# Substitutions in a minibinder against an Arthrobacter DUF2384 protein

The starting design is a 67-residue minibinder with three strands and a helix. It lays its third strand alongside a strand of the target, a DUF2384 domain-containing protein from an unclassified Arthrobacter, and covers a hydrophobic patch with its sheet.

Target sequence: MTGRSANALLEKCGLFYDTDGLMSWLGLPYREIQERREARAILGCPTAEGDFIYPVWQFQDNGELLPGLSSILTVLSSGIDDSWTWALWLQTAVPGELNGRTVTEWLRDGGDVGPVLQLAANDAAGWAT

Starting binder: DEEEEEEYVMVEAVYKRIGGRRAILVIFFQREGGLYIVEVYFFFIDDPEEAEEKIEEAVRRYEEESR

The predicted pose of the binder on its target:
């Protein structure tokens, strides 16, 4: 997680749905949420209580996932199987390549997914060592 | 029966190995209805004994920002 050693605190850190909240917002049953999480079609992070919570910031206002996010998560998973690490990676500002924006801000603003996939591949390779 | 579940802040500390380095994530969860407000502090550490120091630092920062 390059570039986040000094300050892991994200502003407001973001809101997360619990599973019932996400089900209600998307109009989907529990099984569909579970299947999407397992397929990395959405990002869900585990709690010590054994449930999952889901970052609000991964979704556009209409409920669709940010463009390219599923592909990005798949690439990150090749480096480490840890969804909290993926969440932090997505919320870390990237100087230079993303002009100081986080990956989520970049994607929400319509930025190209290609540079993000390259960053993900580079970092995942470093994590696997 | 949970008609008056109290709001609370859960804290979770998780060890990771990232790129051959040790790291600790300190995760704060504040429940608000069907949502959680989540803050995550990330620290690289050189040995396991540093973990307690980093957890204490994260708690201190979180309490200052949650005022």
């Amino acid at each position: 997680m390059t570039g986040r050693s000094a300050n892991a605190l994200l502003e407001k850190c973001g809101l997360f749905y619990d599973t019932d909240g996400l089900m209600s917002w998307l109009g989907l049953p529990y099984r569909e949420i579970q299947e999407r999480r397992e397929a990395r079609a959405i990002l869900g992070c585990p709690t010590a209580e054994g449930d999952f919570i889901y970052p609000v910031w991964q979704f556009q206002d209409n409920g669709e996932l940010l463009p390219g996010l599923s592909s990005i998560l798949t690439v990150l998973s090749s480096g480490i199987d840890d969804s909290w690490t993926w969440a932090l990676w997505l919320q870390t500002a990237v100087p230079g390549e993303l002009n100081g924006r986080t990956v989520t801000e970049w994607l929400r603003d319509g930025g190209d997914v290609g540079p993000v996939l390259q960053l993900a591949a580079n970092d995942a390779a470093g994590w696997a060592t | 029966d949970e008609e008056e579940e109290e709001e609370y802040v859960m804290v979770e500390a998780v060890y990771k190995r990232i790129g051959g380095r040790r790291a600790i994530l300190v995760i704060f969860f504040q429940r608000e209805g069907g949502l959680y407000i989540v803050e995550v502090y990330f620290f690289f550490i050189d040995d396991p004994e540093e973990a307690e120091e980093k957890i204490e630092e994260a708690v201190r920062r979180y309490e200052e920002e949650s005022r």

Binder G34, Y36 and V38 form backbone hydrogen bonds with target D18, F16 and G14, while binder I27, F29, V38 and V40 gather around target W84. All structures and binding outcomes here are computed, not measured. Each trial alters the parent, meaning the best binder so far.

## Trial 1: M10->A, Y36->K

Binder M10 touches target E49; binder Y36 pairs with target F16 and rests against D18 and I53. Does predicted binding rise after M10->A and Y36->K?

Result: No, it falls sharply, and no reliable pose emerges. Both substitutions plausibly remove useful packing, but their effects cannot be separated.

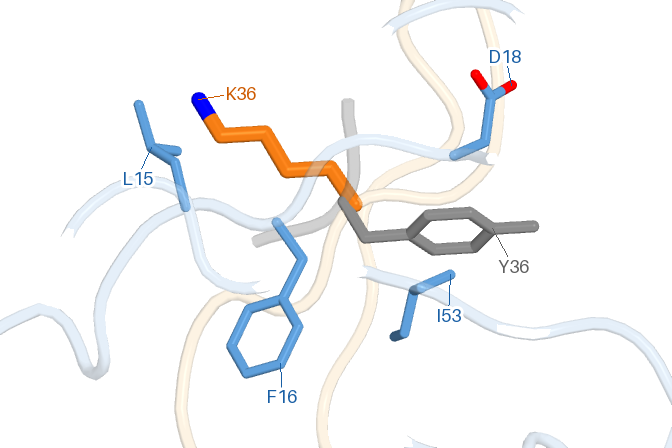
Y36->K overlaid on the parent's pose near target F16, D18 and I53, with the old side chain gray, the new orange and the target blue. Throughout, dashed lines are the polar contacts of just the one model drawn; the description keeps to bonds found in a majority of the models.

## Trial 2: E12->G, K16->Y

Binder E12 touches target A48, and binder K16 forms a salt bridge with target D82. Is the E12->G, K16->Y variant predicted to bind better, worse or the same?

Result: Much worse, with no dependable placement. Tyrosine cannot keep the salt bridge, and glycine may loosen the first strand.

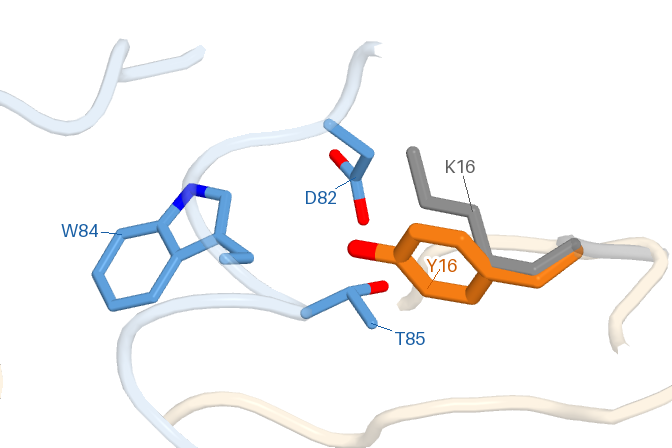
K16->Y overlaid on the parent's pose near target D82, W84 and T85.

## Trial 3: E12->Q, V38->L

Binder E12 meets target A48, while binder V38 nestles against target F16 and W84. With E12->Q and V38->L, does the modelled binder hold on as well as before?

Result: No, far less well, and its position is uncertain. Leucine may fit this strand site less neatly than the compact, beta-branched valine.

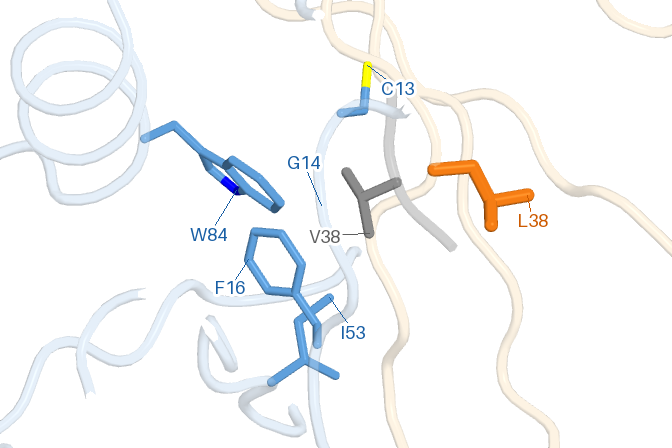
V38->L overlaid on the parent's pose near target C13, F16 and W84.

## Trial 4: G19->K, L35->V, V40->S, Y41->I

Binder loop residue G19 grazes target W127. On the third strand, L35 touches target Y17, V40 target W84 and L88, and Y41 target L9. Do these four substitutions increase affinity?

Result: No, predicted affinity drops greatly, leaving no trustworthy pose. Polar serine in the hydrophobic patch is one possible cause.

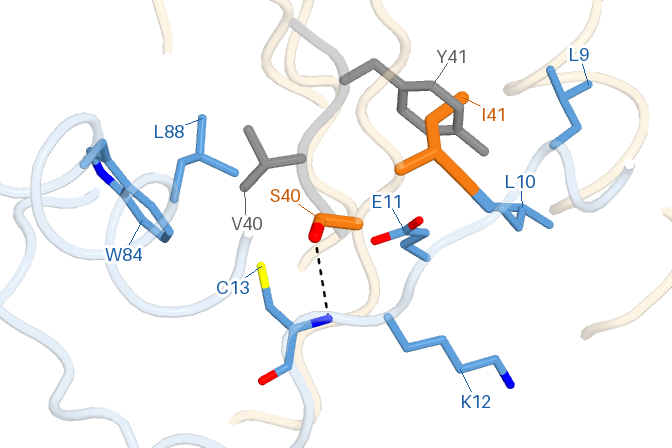
V40->S and Y41->I near target L9, W84 and L88.

## Trial 5: R31->I, Y36->I, E39->Q, Y41->V

Binder R31 forms a salt bridge with target D18. Binder Y36 touches target D18 and I53, E39 target C13, and Y41 target L9. After these substitutions, how well does the design bind?

Result: About as well as before, by prediction, so the parent stays. The salt bridge disappears, but I36 keeps its backbone bond and packs against target F16, D18 and I53. Binder Q39 reaches target L10 and K12, and V41 target L10. New packing may offset the losses.

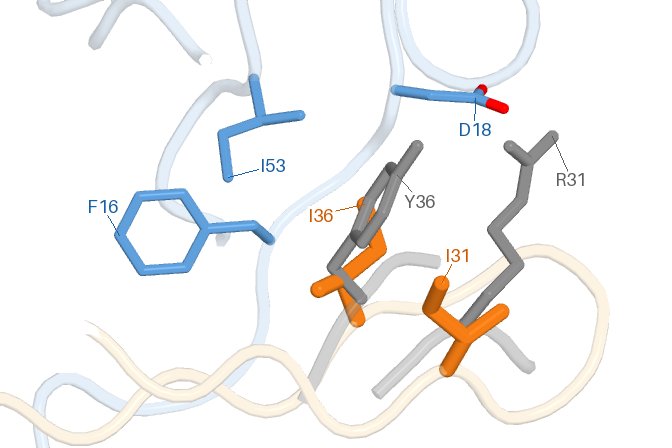
Y36->I and R31->I near target F16, D18 and I53.

## Trial 6: Y8->E, E32->D, G34->N, V40->I

Binder Y8 hydrogen-bonds to target E49, and G34 to target D18. Binder V40 touches target W84 and L88; E32 has no stable contact. Does predicted binding rise after these substitutions?

Result: No, it falls steeply, without a reliable pose. Glutamate at position 8 might repel target E49, though no substitution is tested alone.

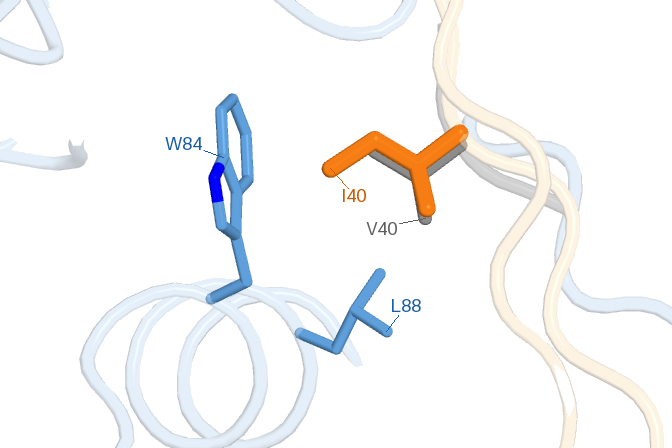
V40->I overlaid on the parent's pose near target W84 and L88.

## Trial 7: E12->A, Y41->F, F42->N, F44->L

Binder E12, Y41 and F42 touch target A48, L9 and L88 respectively, while F44 has no regular partner. Is this variant's expected binding better, worse or the same?

Result: Far worse, and the complex is poorly defined. Asparagine is probably a poor replacement for a hydrophobic ring beside target L88, although the other changes may contribute.

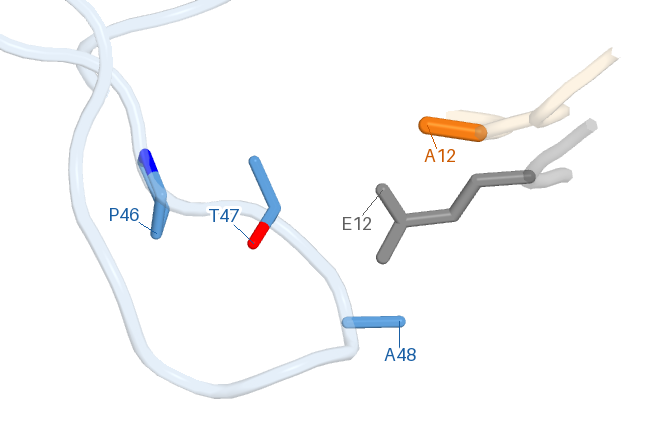
E12->A overlaid on the parent's pose near target P46, T47 and A48.

## Trial 8: F42->Y, E65->Q

Binder F42 leans on target L88; E65, in the binder's helix, makes no lasting contact. With F42->Y and E65->Q, does the modelled binder hold on as well?

Result: No, much less well, with no convincing pose. The added hydroxyl may be hard to accommodate, but the helix change is not excluded.

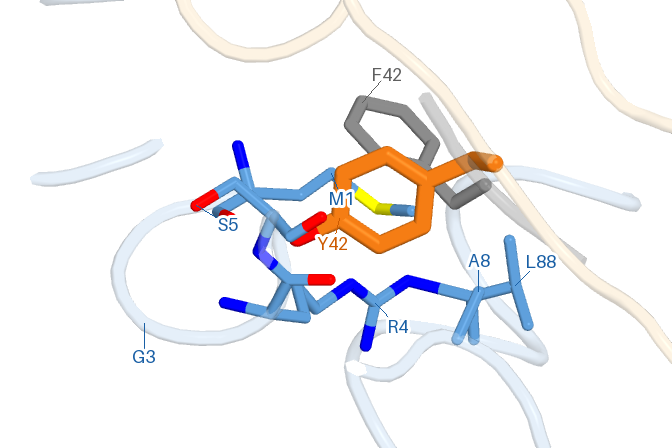
F42->Y overlaid on the parent's pose near target R4, A8 and L88.

## Trial 9: F42->V, R61->H

Binder F42 contacts target L88, whereas binder R61 has no consistent partner. Do F42->V and R61->H bring a gain in affinity?

Result: No, predicted affinity decreases. V42 still touches target L88 and adds a backbone bond to target L9. Binder V40 gains target C13, but binder I18 loses target W127. That loss, or valine's smaller surface, may outweigh the gains.

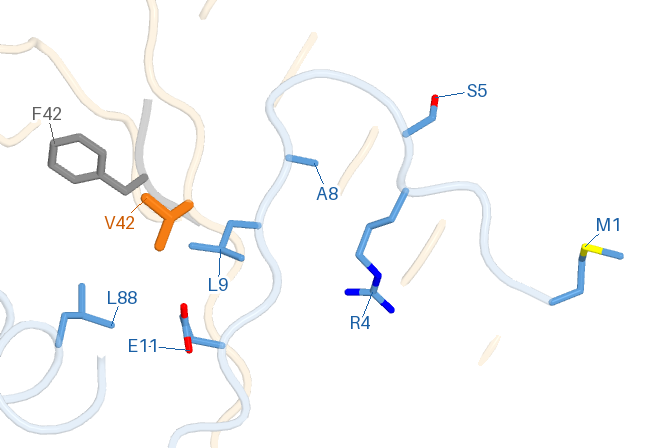
F42->V near target A8, L9 and L88.

## Trial 10: G20->L, F29->L, G34->H, F44->T

Binder G20 brushes target T129, F29 covers target T47, I53 and W84, and G34 bonds to target D18. Binder F44 lacks a stable contact. After these substitutions, how well does the design bind?

Result: Much less well, by prediction. With no dependable pose, contacts cannot explain the loss.

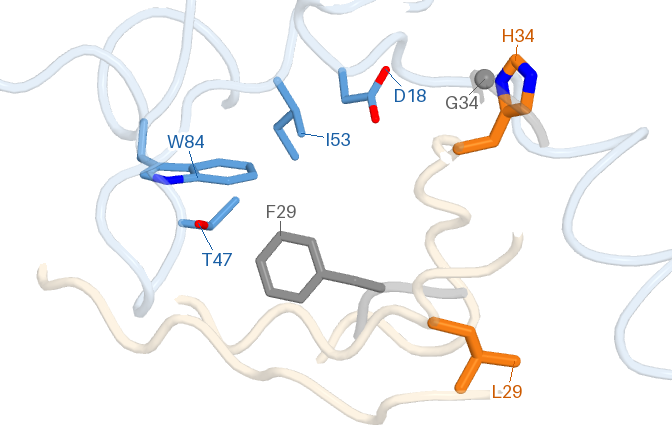
G34->H and F29->L near target D18, T47, I53 and W84.

## Trial 11: G34->H, V40->I

Binder G34 holds target D18 through backbone alone, and V40 sits against target W84 and L88. Does the G34->H, V40->I variant gain or lose affinity?

Result: It gains greatly in predicted affinity and becomes the parent. H34 keeps the backbone bond, adds another hydrogen bond to target D18, and packs against target D18 and G21. I40 touches target C13 and W84 and bonds to the backbone of target L10. Binder E39 and E65 reach target E11, while L25 leaves target L88.

The paired strand seems better secured at both ends. Each substitution appeared in a losing variant (trials 6 and 10), so either its companions were harmful there or the two work best together.

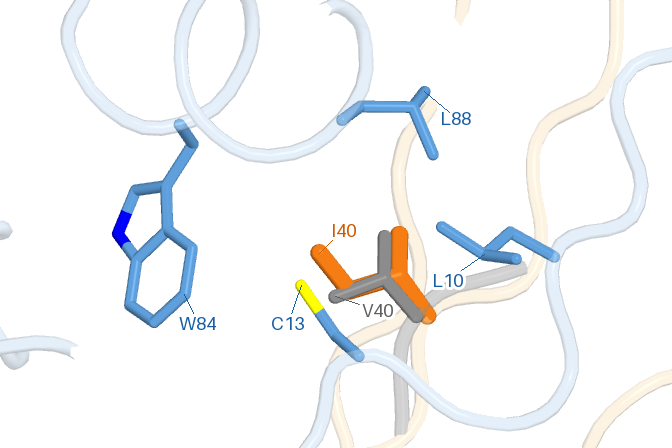
V40->I near target L10, C13, W84 and L88.

## Trial 12: E12->Q, V14->I, I18->M, L35->E

Binder E12 hydrogen-bonds to the backbone of target A48, I18 touches target W127, and L35 target Y17. Binder V14 has no steady partner. Does predicted binding rise after these substitutions?

Result: Yes, it rises, and all four carry forward. Q12 and M18 preserve the old contacts, I14 reaches target W84, and E35 lies against target L15 and Y17. Binder I40 now bonds to the backbone of target E11, and Y41 moves from target L9 to L10. Fuller coverage of the tryptophan may help. Because E12->Q is tolerated here, V38->L looks the likelier problem in trial 3.

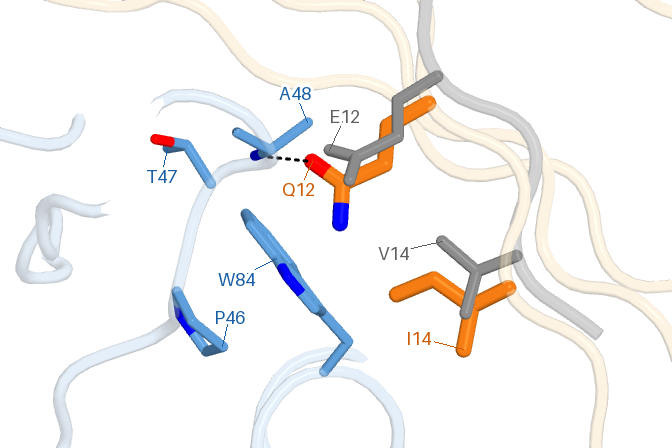
E12->Q and V14->I near target P46, T47, A48 and W84.

## Trial 13: R17->K, I40->F

Binder R17 skims target I80; I40 pairs with target E11 and contacts target C13, W84 and L88. Is the R17->K, I40->F variant predicted to bind better, worse or the same?

Result: Far worse. K17 remains peripheral, while F40 adds target A87 but loses its backbone bond. Binder K16 and Y41 also lose packing. The bulky ring may pry the paired strands apart.

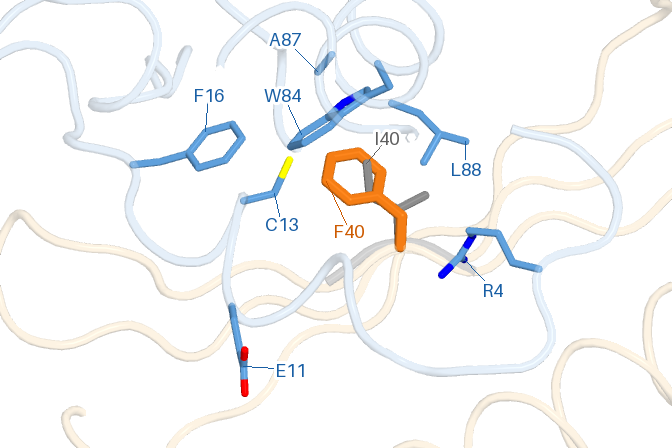
I40->F near target E11, C13, W84, A87 and L88.

## Trial 14: E2->R, Q12->S, M18->R, E35->D

Binder Q12 bonds to target A48, M18 touches target W127, and E35 spans target L15 and Y17. Binder E2 has no lasting contact. Does this variant hold on as well as the parent?

Result: No, it is predicted to hold far less well, with no reliable placement. Shortening positions 12 and 35, or charging position 18, could each disrupt packing.

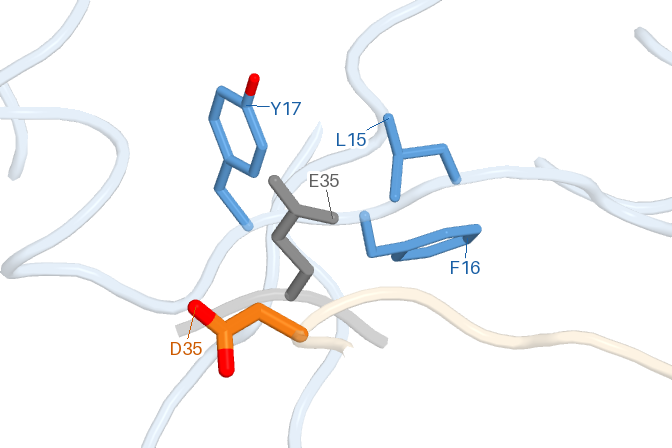
E35->D overlaid on the parent's pose near target L15, F16 and Y17.

## Trial 15: F29->L, Q30->L

On the binder's second strand, F29 touches target I53 and W84, while Q30 has no stable partner. Are F29->L and Q30->L a gain-of-affinity pair?

Result: Yes, predicted affinity improves, making this the parent. L29 retains only target W84, L30 stays uninvolved, and binder Q12 gains a hydrogen bond to the backbone of target P46. A smaller residue 29 may let that target region settle closer, although L30 could act indirectly.

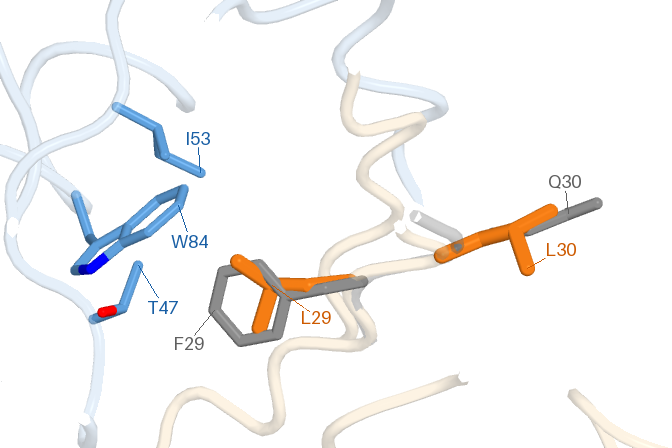
F29->L and Q30->L near target T47, I53 and W84.

## Trial 16: A23->L, E39->Q

Binder A23 makes no regular contact, while E39 now forms a salt bridge with target K12. After A23->L and E39->Q, how well does the design bind?

Result: Less well, by prediction. L23 finds no partner, and Q39 only grazes target E11, K12 and C13. Either the lost charge pair or an indirect effect of L23 could be responsible.

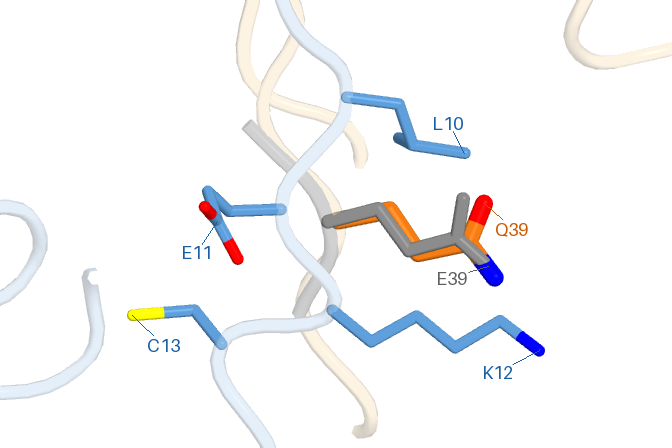
E39->Q near target E11, K12 and C13.

## Trial 17: Y8->F, L25->G, E35->S, E39->V

Binder Y8 brushes target E49, L25 touches target W84, E35 covers target L15 and Y17, and E39 pairs with target K12. Does this variant gain or lose affinity?

Result: It loses much predicted affinity, and the pose moves. F8 stays marginal, G25 leaves target W84, S35 loses target L15, and V39 cannot form the salt bridge. Binder M10 shifts toward target W84, and Q12 loses its bond to target P46. The combined losses probably unseat the sheet.

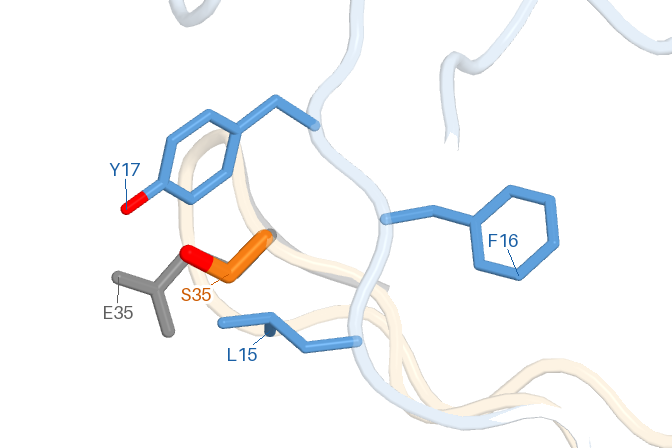
E35->S near target L15, F16 and Y17.

## Trial 18: E39->Q, S66->N

Binder E39 has its salt bridge to target K12; binder S66 makes no stable contact. Does predicted binding rise after E39->Q and S66->N?

Result: No, it stays about flat, and the parent is kept. Q39 hydrogen-bonds to the backbone of target E11, while binder F42 loses its bond to target L9. The salt bridge appears replaceable, which casts suspicion on A23->L in trial 16.

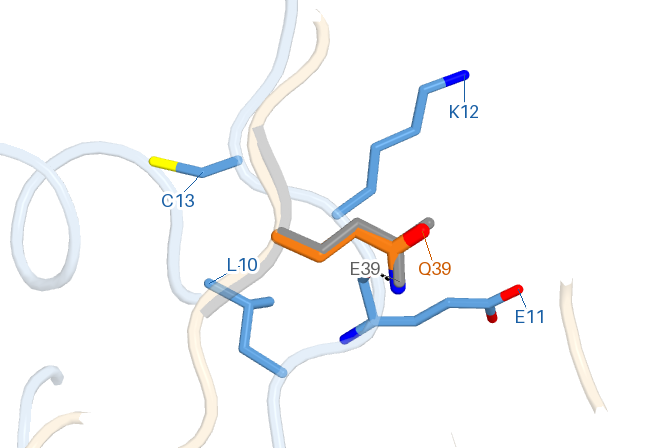
E39->Q near target L10, E11, K12 and C13.

## What this target wants

The best design comes from trial 15 and is predicted to bind far better than the start, with a confidently modelled interface. It carries E12->Q, V14->I, I18->M, F29->L, Q30->L, G34->H, L35->E and V40->I.

Final binder: DEEEEEEYVMVQAIYKRMGGRRAILVIFLLREGHEYIVEIYFFFIDDPEEAEEKIEEAVRRYEEESR

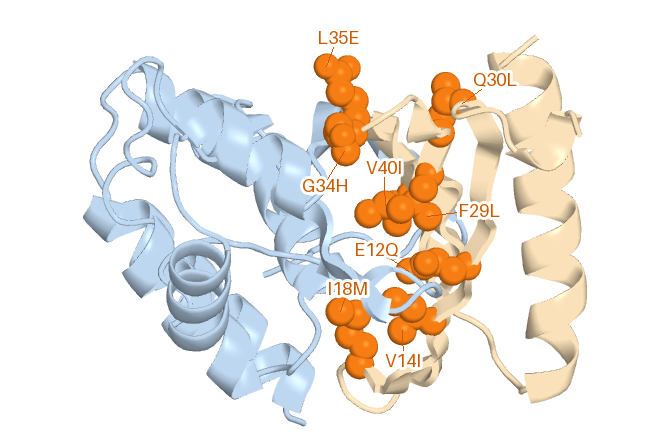
The final complex, with the target pale blue, the binder pale orange and side chains changed from the start as orange spheres.

The predictions favor a long run of backbone hydrogen bonds from binder positions 34, 36, 38, 40 and 42 to the target between L9 and D18. They also favor medium aliphatic side chains around target W84, supplied by binder I14, L25, I27, L29, V38 and I40, with phenylalanine at 42 against target L88.

Around that core, the favored design places H34 at target D18, Q12 at target P46 and A48, K16 at target D82, M18 at target W127, and a long side chain at 35 across target L15 and Y17. Position 39 can accept glutamate or glutamine.

Although substitutions were always tested in groups, the predictions argue against an aromatic ring or serine at 40, leucine at 38, polar groups at 42, glycine at strand positions 12 and 25, and removing the charge at 16.